# Reviewing a nanobody interface with ClpS

The target was the ATP-dependent Clp protease adapter protein ClpS from *Corynebacterium efficiens*: MCSSPSAPTAEPDVEMDVHTVSSENLPWLCIVWDDPVNLMSYVTYVFQTVLGYSRKRANELMMQVHTEGKAVVSSGEKDKVEGDVKKLHVAGLWATMQQAG

The starting binder was a nanobody (VHH): QVQLQESGGGLVQPGSSLRLSCAASGFTFSDYFMHWVRQAPGKGPEWVSSITPRGRVTNYATSVKGRFSISRDNPSKTLYLQMNSLRPEDSAVYYCAATSPYALDISSGDYDYRGQGTQVTVSS

The predicted pose of the binder on its target:
Amino acid sequence: MCSSPSAPTAEPDVEMDVHTVSSENLPWLCIVWDDPVNLMSYVTYVFQTVLGYSRKRANELMMQVHTEGKAVVSSGEKDKVEGDVKKLHVAGLWATMQQAG
Amino acid sequence: QVQLQESGGGLVQPGSSLRLSCAASGFTFSDYFMHWVRQAPGKGPEWVSSITPRGRVTNYATSVKGRFSISRDNPSKTLYLQMNSLRPEDSAVYYCAATSPYALDISSGDYDYRGQGTQVTVSS
């Protein structure tokens, strides 16, 4: 089943490492979950100060957490996302990571 | 001490329904992600479903989506799995598992707590 979706899955996909898209190569996702203890304005503040977003973008992500129960707030290499999750834990937010796919 | 005790398994015919329960104690149930994981003989553990601490978001493995429903009752510290339209390939030991929302990776299979399991067998 060659992936034809967002186009990064090319080819004759060998289940071994020469196969096109491997789950090991997919980015990691940092996910923040809705938490009834933290105020919405505090969550926005954390996204700005810990993750470096503008107020506008931080508020958009906070609203997604509030309305959808969760939001992906960063992505990338495992170590980078691990650091983001740990910083969010220090700030008191419910955050986890998982590999995309 | 932490305890997760599954119940409700059994031997049923294909197409039947079963409801699994998991009674939790020894931790603050309402602060934890809860999961169902199953393991068939000779196979590795397979994630089945997860639910957030407050129950707002649920997630399912593709193989069970539309047939299984996870839910929780935080006052009674009980997790449920309603299993409909059961198939022979659903036969497995079903485990209840918990992870903290402060756990690093909830997809890694490194659960904070896991129960003993309850057997579900679907055969004609």
């Amino acid at each position: 089943m060659c992936s034809s979706p967002s186009a990064p899955t090319a080819e004759p996909d060998v289940e071994m490492d020469v196969h096109t898209v491997s789950s090991e190569n997919l980015p990691w996702l940092c996910i923040v979950w809705d938490d009834p203890v933290n105020l919405m304005s505090y969550v926005t503040y954390v996204f700005q100060t810990v993750l470096g977003y503008s107020r506008k973008r931080a508020n958009e992500l906070m609203m997604q957490v509030h309305t959808e129960g969760k939001a992906v707030v960063s992505s990338g290499e495992k170590d980078k996302v691990e650091g983001d999750v740990k910083k969010l834990h220090v700030a008191g937010l419910w955050a986890t990571m998982q590999q995309a796919g | 001490q932490v305890q997760l005790q599954e119940s409700g398994g059994g031997l049923v015919q294909p197409g039947s329904s079963l409801r699994l329960s998991c009674a939790a104690s020894g931790f603050t149930f309402s602060d934890y992600f809860m999961h169902w994981v199953r393991q068939a003989p000779g196979k590795g553990p397979e994630w089945v479903s997860s639910i957030t601490p407050r129950g707002r978001v649920t997630n399912y493995a593709t193989s069970v989506k539309g047939r299984f429903s996870i839910s929780r009752d935080n006052p009674s510290k009980t997790l449920y799995l309603q299993m409909n339209s059961l198939r022979p390939e659903d036969s497995a030991v079903y485990y209840c598992a918990a992870t903290s929302p402060y756990a690093l990776d909830i997809s890694s299979g490194d659960y904070d707590y896991r129960g003993q399991g309850t057997q579900v067998t679907v055969s004609s």

Residues are numbered sequentially along each chain, without an antibody numbering scheme. All structures and outcomes here are a structural model's predictions, plausible but untested by experiment.

The site spanned strands, loops and helices of ClpS. The binder's CDR1 and CDR2 loops met target Trp33, with CDR2 extending to target Asp34, His66 and Trp94. CDR3 ran along target residues Trp94 to Met97 and the helix bearing Glu82 to His89. Each candidate made one replacement in the baseline, meaning the best design up to that point, and was compared with it.

## CDR3 against the target helix

Leu104His, in CDR3, was predicted to be tolerated, and the baseline stayed as it was. Leucine had rested against target Glu82, Val85, Lys86 and Met97, sharing a backbone hydrogen bond with Met97. Histidine only grazed target Lys86, His89 and Val90. As the binder shifted, its Arg54 left target Pro36 and its Tyr102 left target His89, while its Trp47 and Asn59 reached target Gln98 and Trp33, respectively, perhaps compensating.

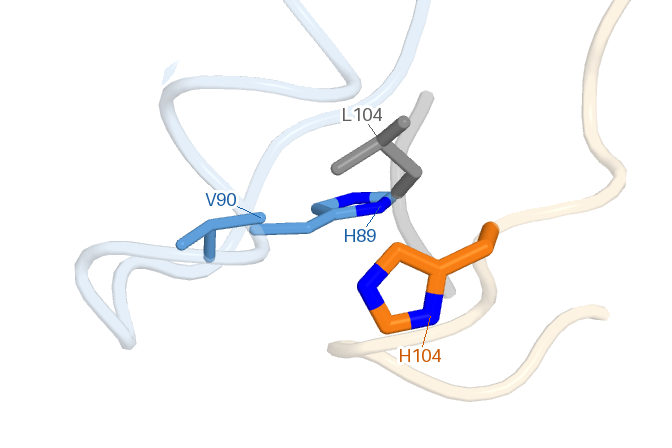
Leu104His is shown near target His89 and Val90, with the old binder laid onto the new pose, the old side chain gray, the new one orange and target residues blue. Dashes in these pictures mark polar contacts in a single prediction; only those that persist from model to model count as bonds in the text.

Leu104Glu was expected to reduce affinity. The model could not place this candidate reliably, so its contacts were unknown. A carboxylate would probably be costly to bury where leucine had met target Val85 and Met97.

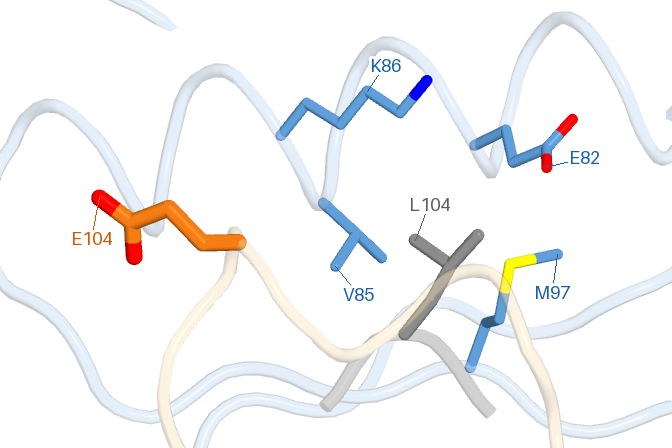
Leu104Glu is overlaid on the earlier pose beside target Glu82, Val85, Lys86 and Met97.

With Leu104Asp, the modelled interface also deteriorated, and no dependable binding mode emerged. Since histidine had been tolerated, negative charge near target Glu82 seemed a likelier cause than polarity alone.

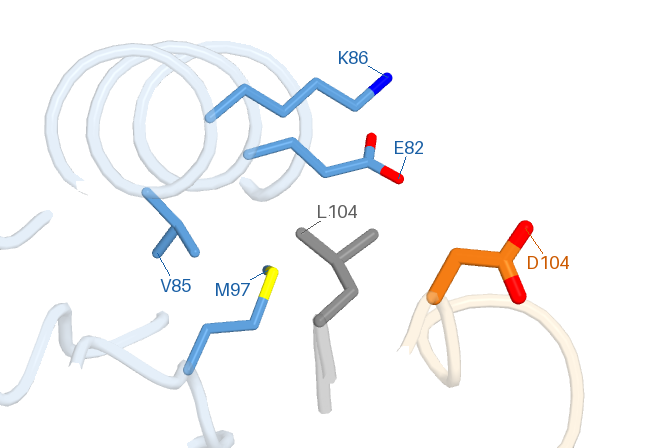
Leu104Asp is overlaid on the earlier pose beside target Glu82, Val85, Lys86 and Met97.

Tyr102Arg, also in CDR3, was predicted to be damaging. Tyrosine had lain against target His89 and Trp94, hydrogen bonding to Trp94 and, through backbone, to His89. The candidate's placement was uncertain, but a flexible cation may be a poor substitute for a ring between aromatic neighbours.

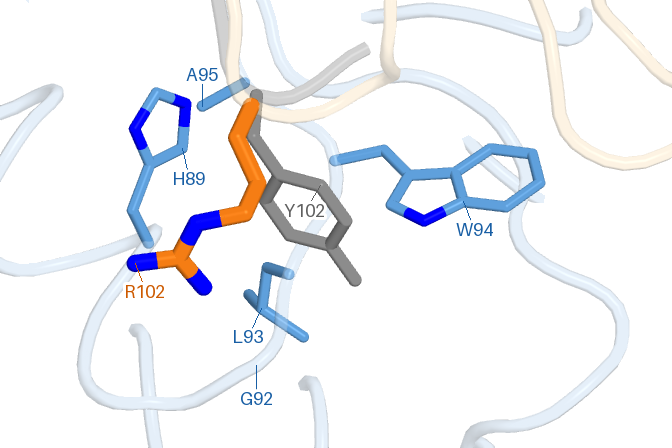
Tyr102Arg appears with target His89, Gly92, Leu93, Trp94 and Ala95.

## Around target Trp33 and Trp94

In CDR1, Phe33Tyr was expected to hurt. The binder's phenylalanine had contacted target Trp33, and adding a hydroxyl left the binding geometry unresolved. That group may have lacked room or a hydrogen-bonding partner.

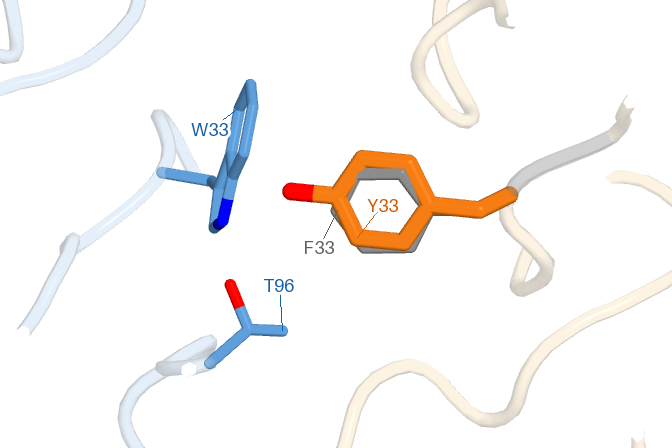
Phe33Tyr is superimposed on the earlier pose near target Trp33 and Thr96.

Ala103Ser, in CDR3, left predicted affinity about the same and was not kept. Both residues only skimmed target His89, Ala95 and Thr96, which may explain the indifference, although the binder moved and its Leu104 lost packing against target Met97.

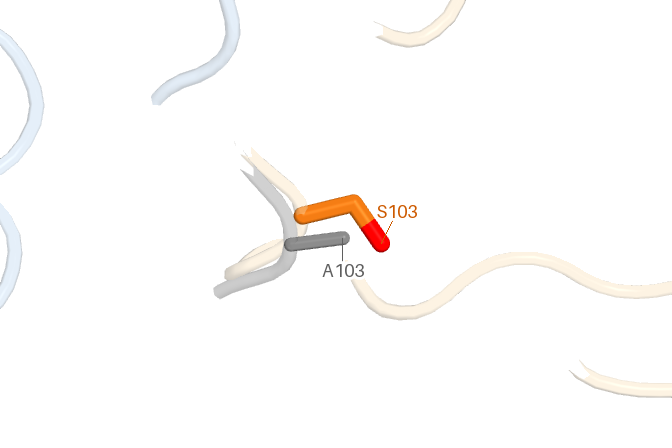
Ala103Ser is shown with no target residue close enough to draw.

The modelled interface deteriorated with Pro53Ser in CDR2. Proline had leaned on target Trp94, whereas serine gave no trustworthy arrangement. Proline's ring probably offered the indole a nonpolar surface while stiffening the binder's loop.

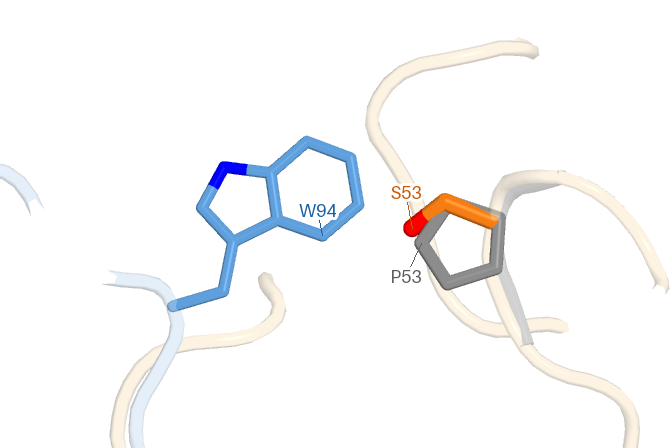
Pro53Ser is superimposed on the earlier pose beside target Trp94.

Pro101Asp, in CDR3, was expected to reduce affinity. This proline had also touched target Trp94, and its backbone had hydrogen bonded to that of target Ala95. The candidate could not be positioned with confidence, plausibly because a charged group suited the aromatic surface poorly.

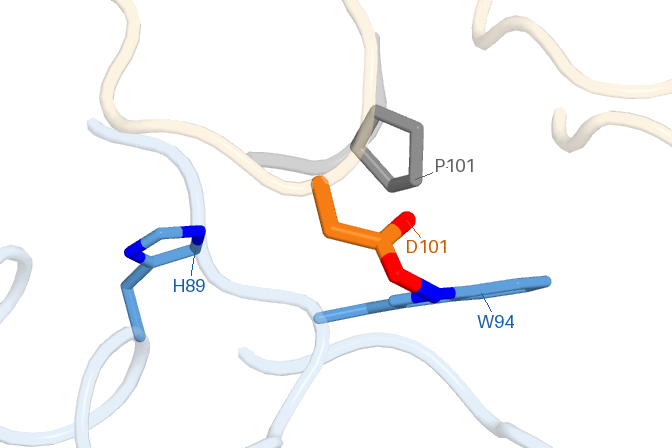
Pro101Asp appears with target His89 and Trp94.

Thr52Arg, in CDR2, was predicted to be damaging. Threonine had fitted against target Trp33, and the much longer arginine, for which no reliable complex emerged, may have crowded that spot.

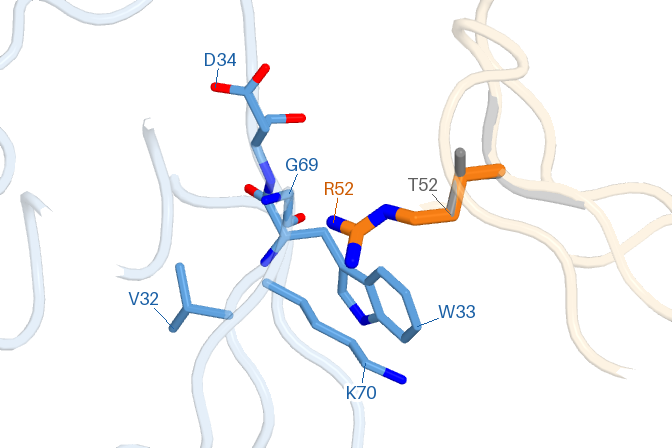
Thr52Arg is overlaid on the earlier pose among target Val32, Trp33, Asp34, Gly69 and Lys70.

## CDR3 beside target Met97

Asp105Glu was expected to enhance affinity, and this candidate became the baseline. Aspartate had contacted target Met97; glutamate kept that contact and also reached target Trp28. With charge unchanged, the extra methylene was the likely benefit. Elsewhere, binder Asp31 met target Trp94, and binder Arg56 gained contact with target Gly69 and a hydrogen bond to the backbone of target Thr67.

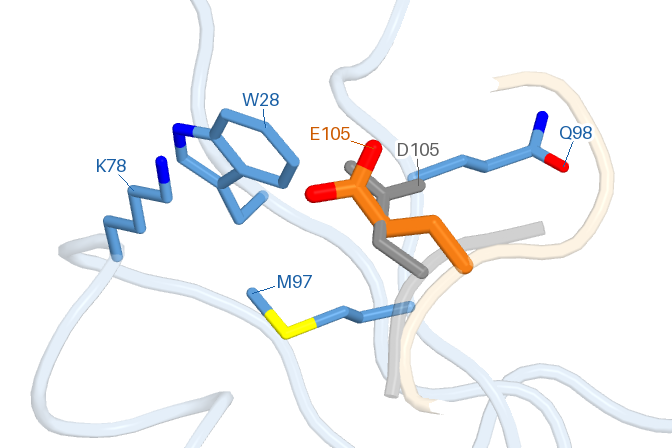
Asp105Glu appears with target Trp28, Lys78, Met97 and Gln98.

Leu104Asp, repeated on this baseline, was predicted to be severely damaging. Leucine's fit between the target helix and Met97 gave way to an uncertain placement, again suggesting that an acid did not belong there.

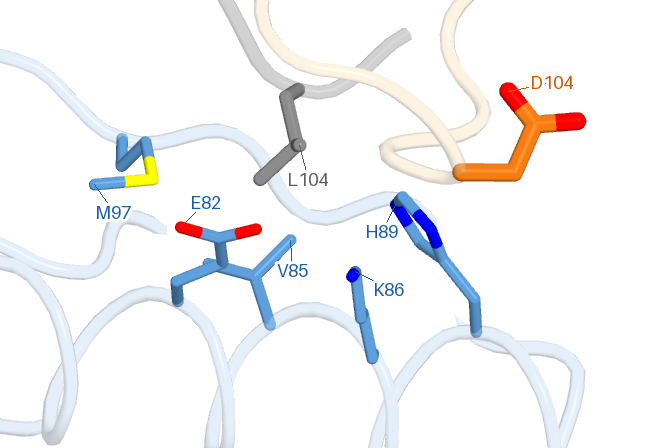
Leu104Asp is overlaid on the earlier pose beside target Glu82, Val85, Lys86, His89 and Met97.

Leu104Met was predicted to be tolerated, though it was not carried forward. Despite a shift in pose, methionine reproduced leucine's contacts with target Glu82, Val85, Lys86 and Met97, including the backbone hydrogen bond. A nonpolar chain of similar size apparently served equally well.

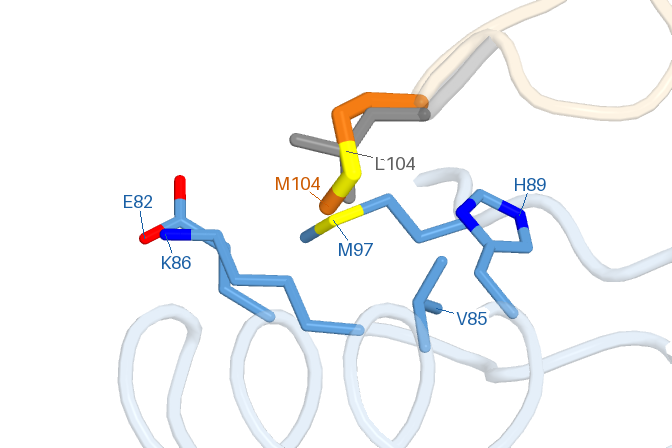
Leu104Met is shown with target Glu82, Val85, Lys86, His89 and Met97, the old binder laid onto the new pose.

## CDR2 at target Asp34

Arg56Gln was expected to reduce affinity sharply. Arginine had formed a salt bridge with target Asp34, hydrogen bonded to the target backbone at His66 and Thr67, and touched target Gly69. No credible binding mode was found with glutamine, which is shorter and neutral and probably could not sustain that network.

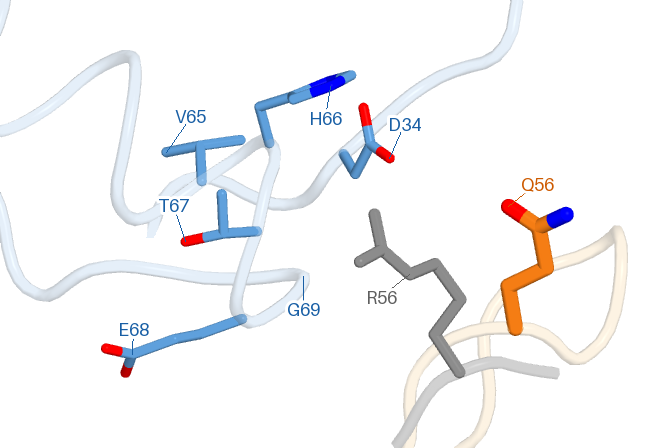
Arg56Gln appears with target Asp34 and Val65 through Gly69.

## The target strands

Ser107Tyr, in CDR3, was predicted to be highly advantageous and joined Glu105 in the baseline. Serine had made no lasting contact, whereas tyrosine lay against target Gln98. Its large ring likely spanned a gap that serine could not, outweighing the loss of binder Arg54's packing against target Asp34 and Asp35.

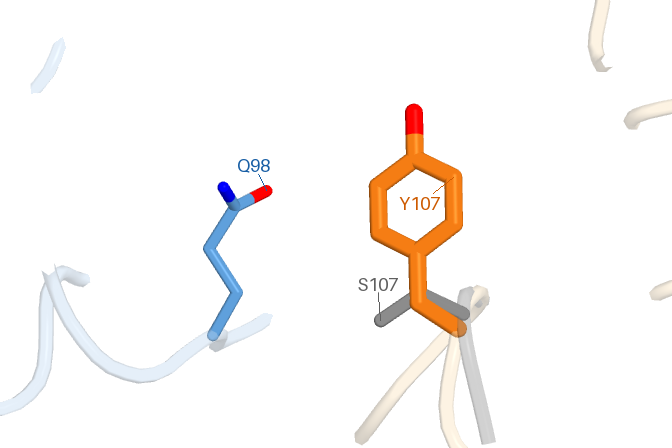
Ser107Tyr appears beside target Gln98.

With Thr52Ala in CDR2, the modelled interface improved, and the replacement was kept. Alanine still touched target Trp33, but the binder shifted, bringing its Phe33 against target Thr96 and breaking its Tyr102 hydrogen bond to target Trp94. Taken with the arginine result, this suggested that a small side chain let the surfaces settle together.

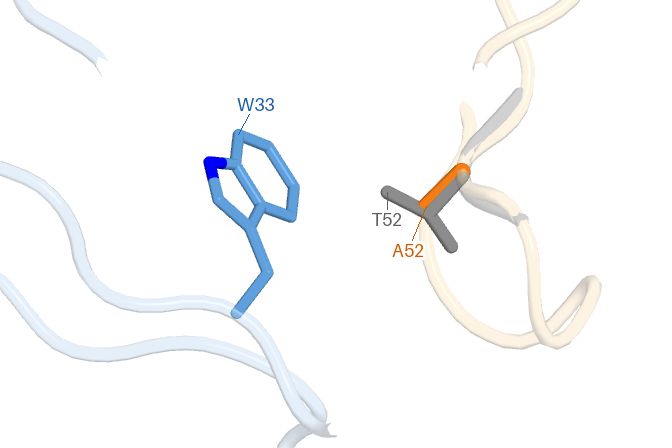
Thr52Ala is shown beside target Trp33, the old binder laid onto the new pose.

Phe33Leu, in CDR1, was expected to hurt badly. Phenylalanine had bridged target Trp33 and Thr96, while the leucine candidate had no well-defined position. Tyrosine had also fared poorly, so both ring shape and a nonpolar tip seemed to matter.

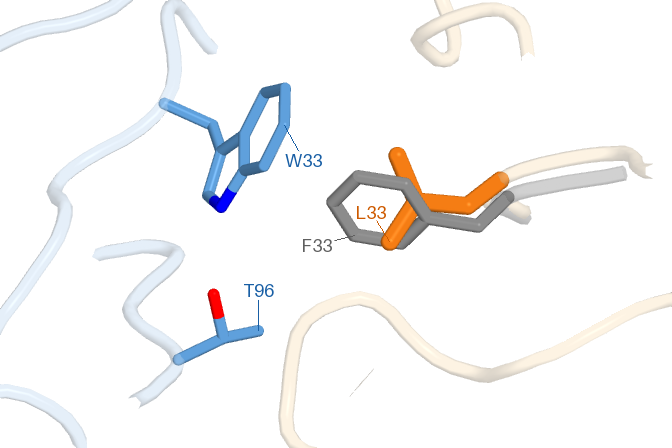
Phe33Leu appears with target Trp33 and Thr96.

Glu105His, in CDR3, made little difference to expected affinity, so glutamate stayed. In this baseline glutamate contacted only target Trp28; histidine touched both Trp28 and Met97. Reaching the tryptophan appeared more important than carrying a negative charge.

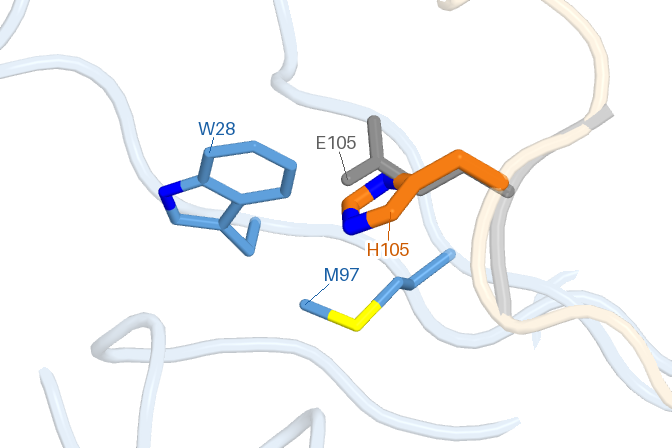
Glu105His appears with target Trp28 and Met97.

## The helix from target Glu82 to His89

When Leu104Asp was made alongside binder Ala52, Glu105 and Tyr107, the modelled interface deteriorated greatly. Leucine had still held target Glu82, Val85, Lys86 and Met97, and aspartate again left the complex unresolved. Gains elsewhere apparently could not offset an acid here.

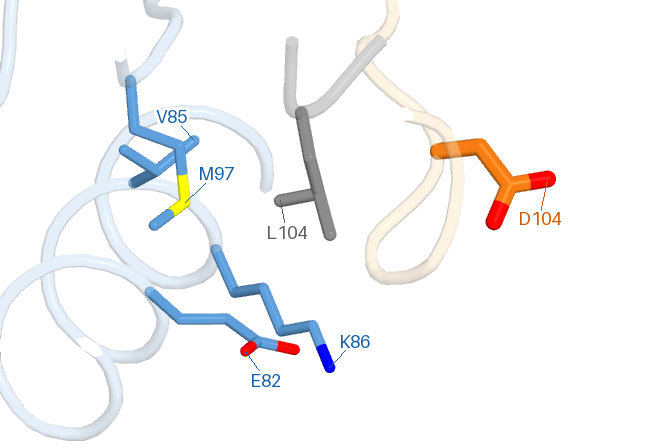
Leu104Asp is superimposed on the earlier pose near target Glu82, Val85, Lys86 and Met97.

Tyr102Val was predicted to be very damaging. Tyrosine had retained its packing against target His89 and Trp94 and its backbone hydrogen bond to His89; valine yielded no reliable placement. Like the arginine result, this pointed to a need for a broad ring, which a short, branched side chain cannot supply.

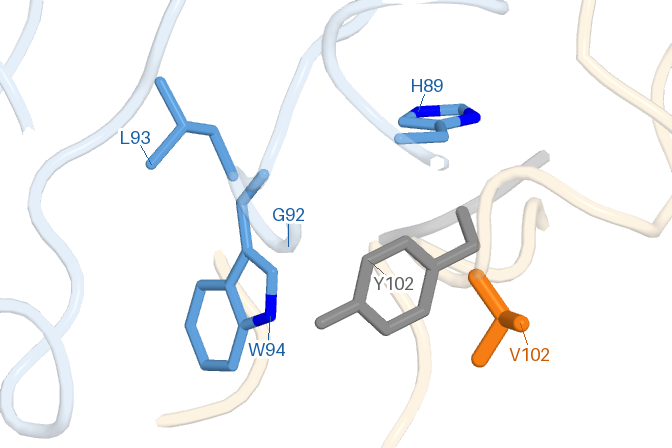
Tyr102Val appears with target His89, Gly92, Leu93 and Trp94.

## The interface as a whole

The best candidate combined Thr52Ala, Asp105Glu and Ser107Tyr. Its interface was modelled with confidence, and it was expected to bind far better than the starting design.

Its sequence was: QVQLQESGGGLVQPGSSLRLSCAASGFTFSDYFMHWVRQAPGKGPEWVSSIAPRGRVTNYATSVKGRFSISRDNPSKTLYLQMNSLRPEDSAVYYCAATSPYALEIYSGDYDYRGQGTQVTVSS

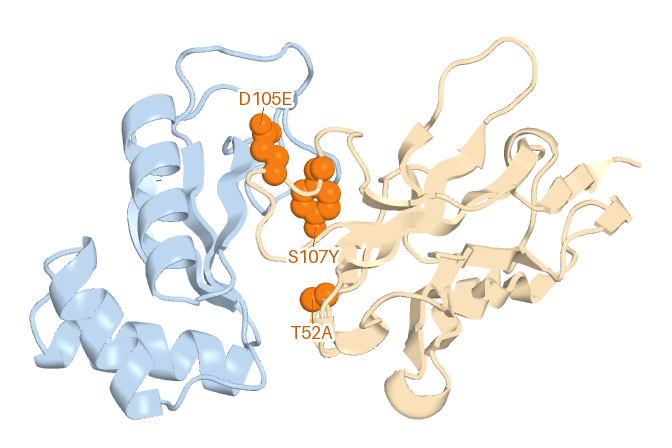
The whole final complex is shown with the target pale blue, the binder pale orange and the side chains that differ from the start as orange spheres.

The predictions favored a binder that covered the target's tryptophans with closely fitting side chains. Against target Trp33, that meant phenylalanine at binder position 33 and a small residue at 52. Around target Trp94, it meant prolines at binder positions 53 and 101 and tyrosine at 102. Binder Arg56 supplied the polar anchor to target Asp34 and nearby backbone.

Further along CDR3, the model preferred an uncharged residue at 104, with leucine or methionine preserving the packing between the target helix and Met97. It also favored enough reach at 105 to meet target Trp28, as with glutamate or histidine, and tyrosine at 107 against target Gln98. The binder changes to avoid, on these predictions, were acids at 101 or 104, a long side chain at 52, a hydroxyl on the ring at 33, removal of the rings at 33, 53 or 102, and loss of the arginine at 56.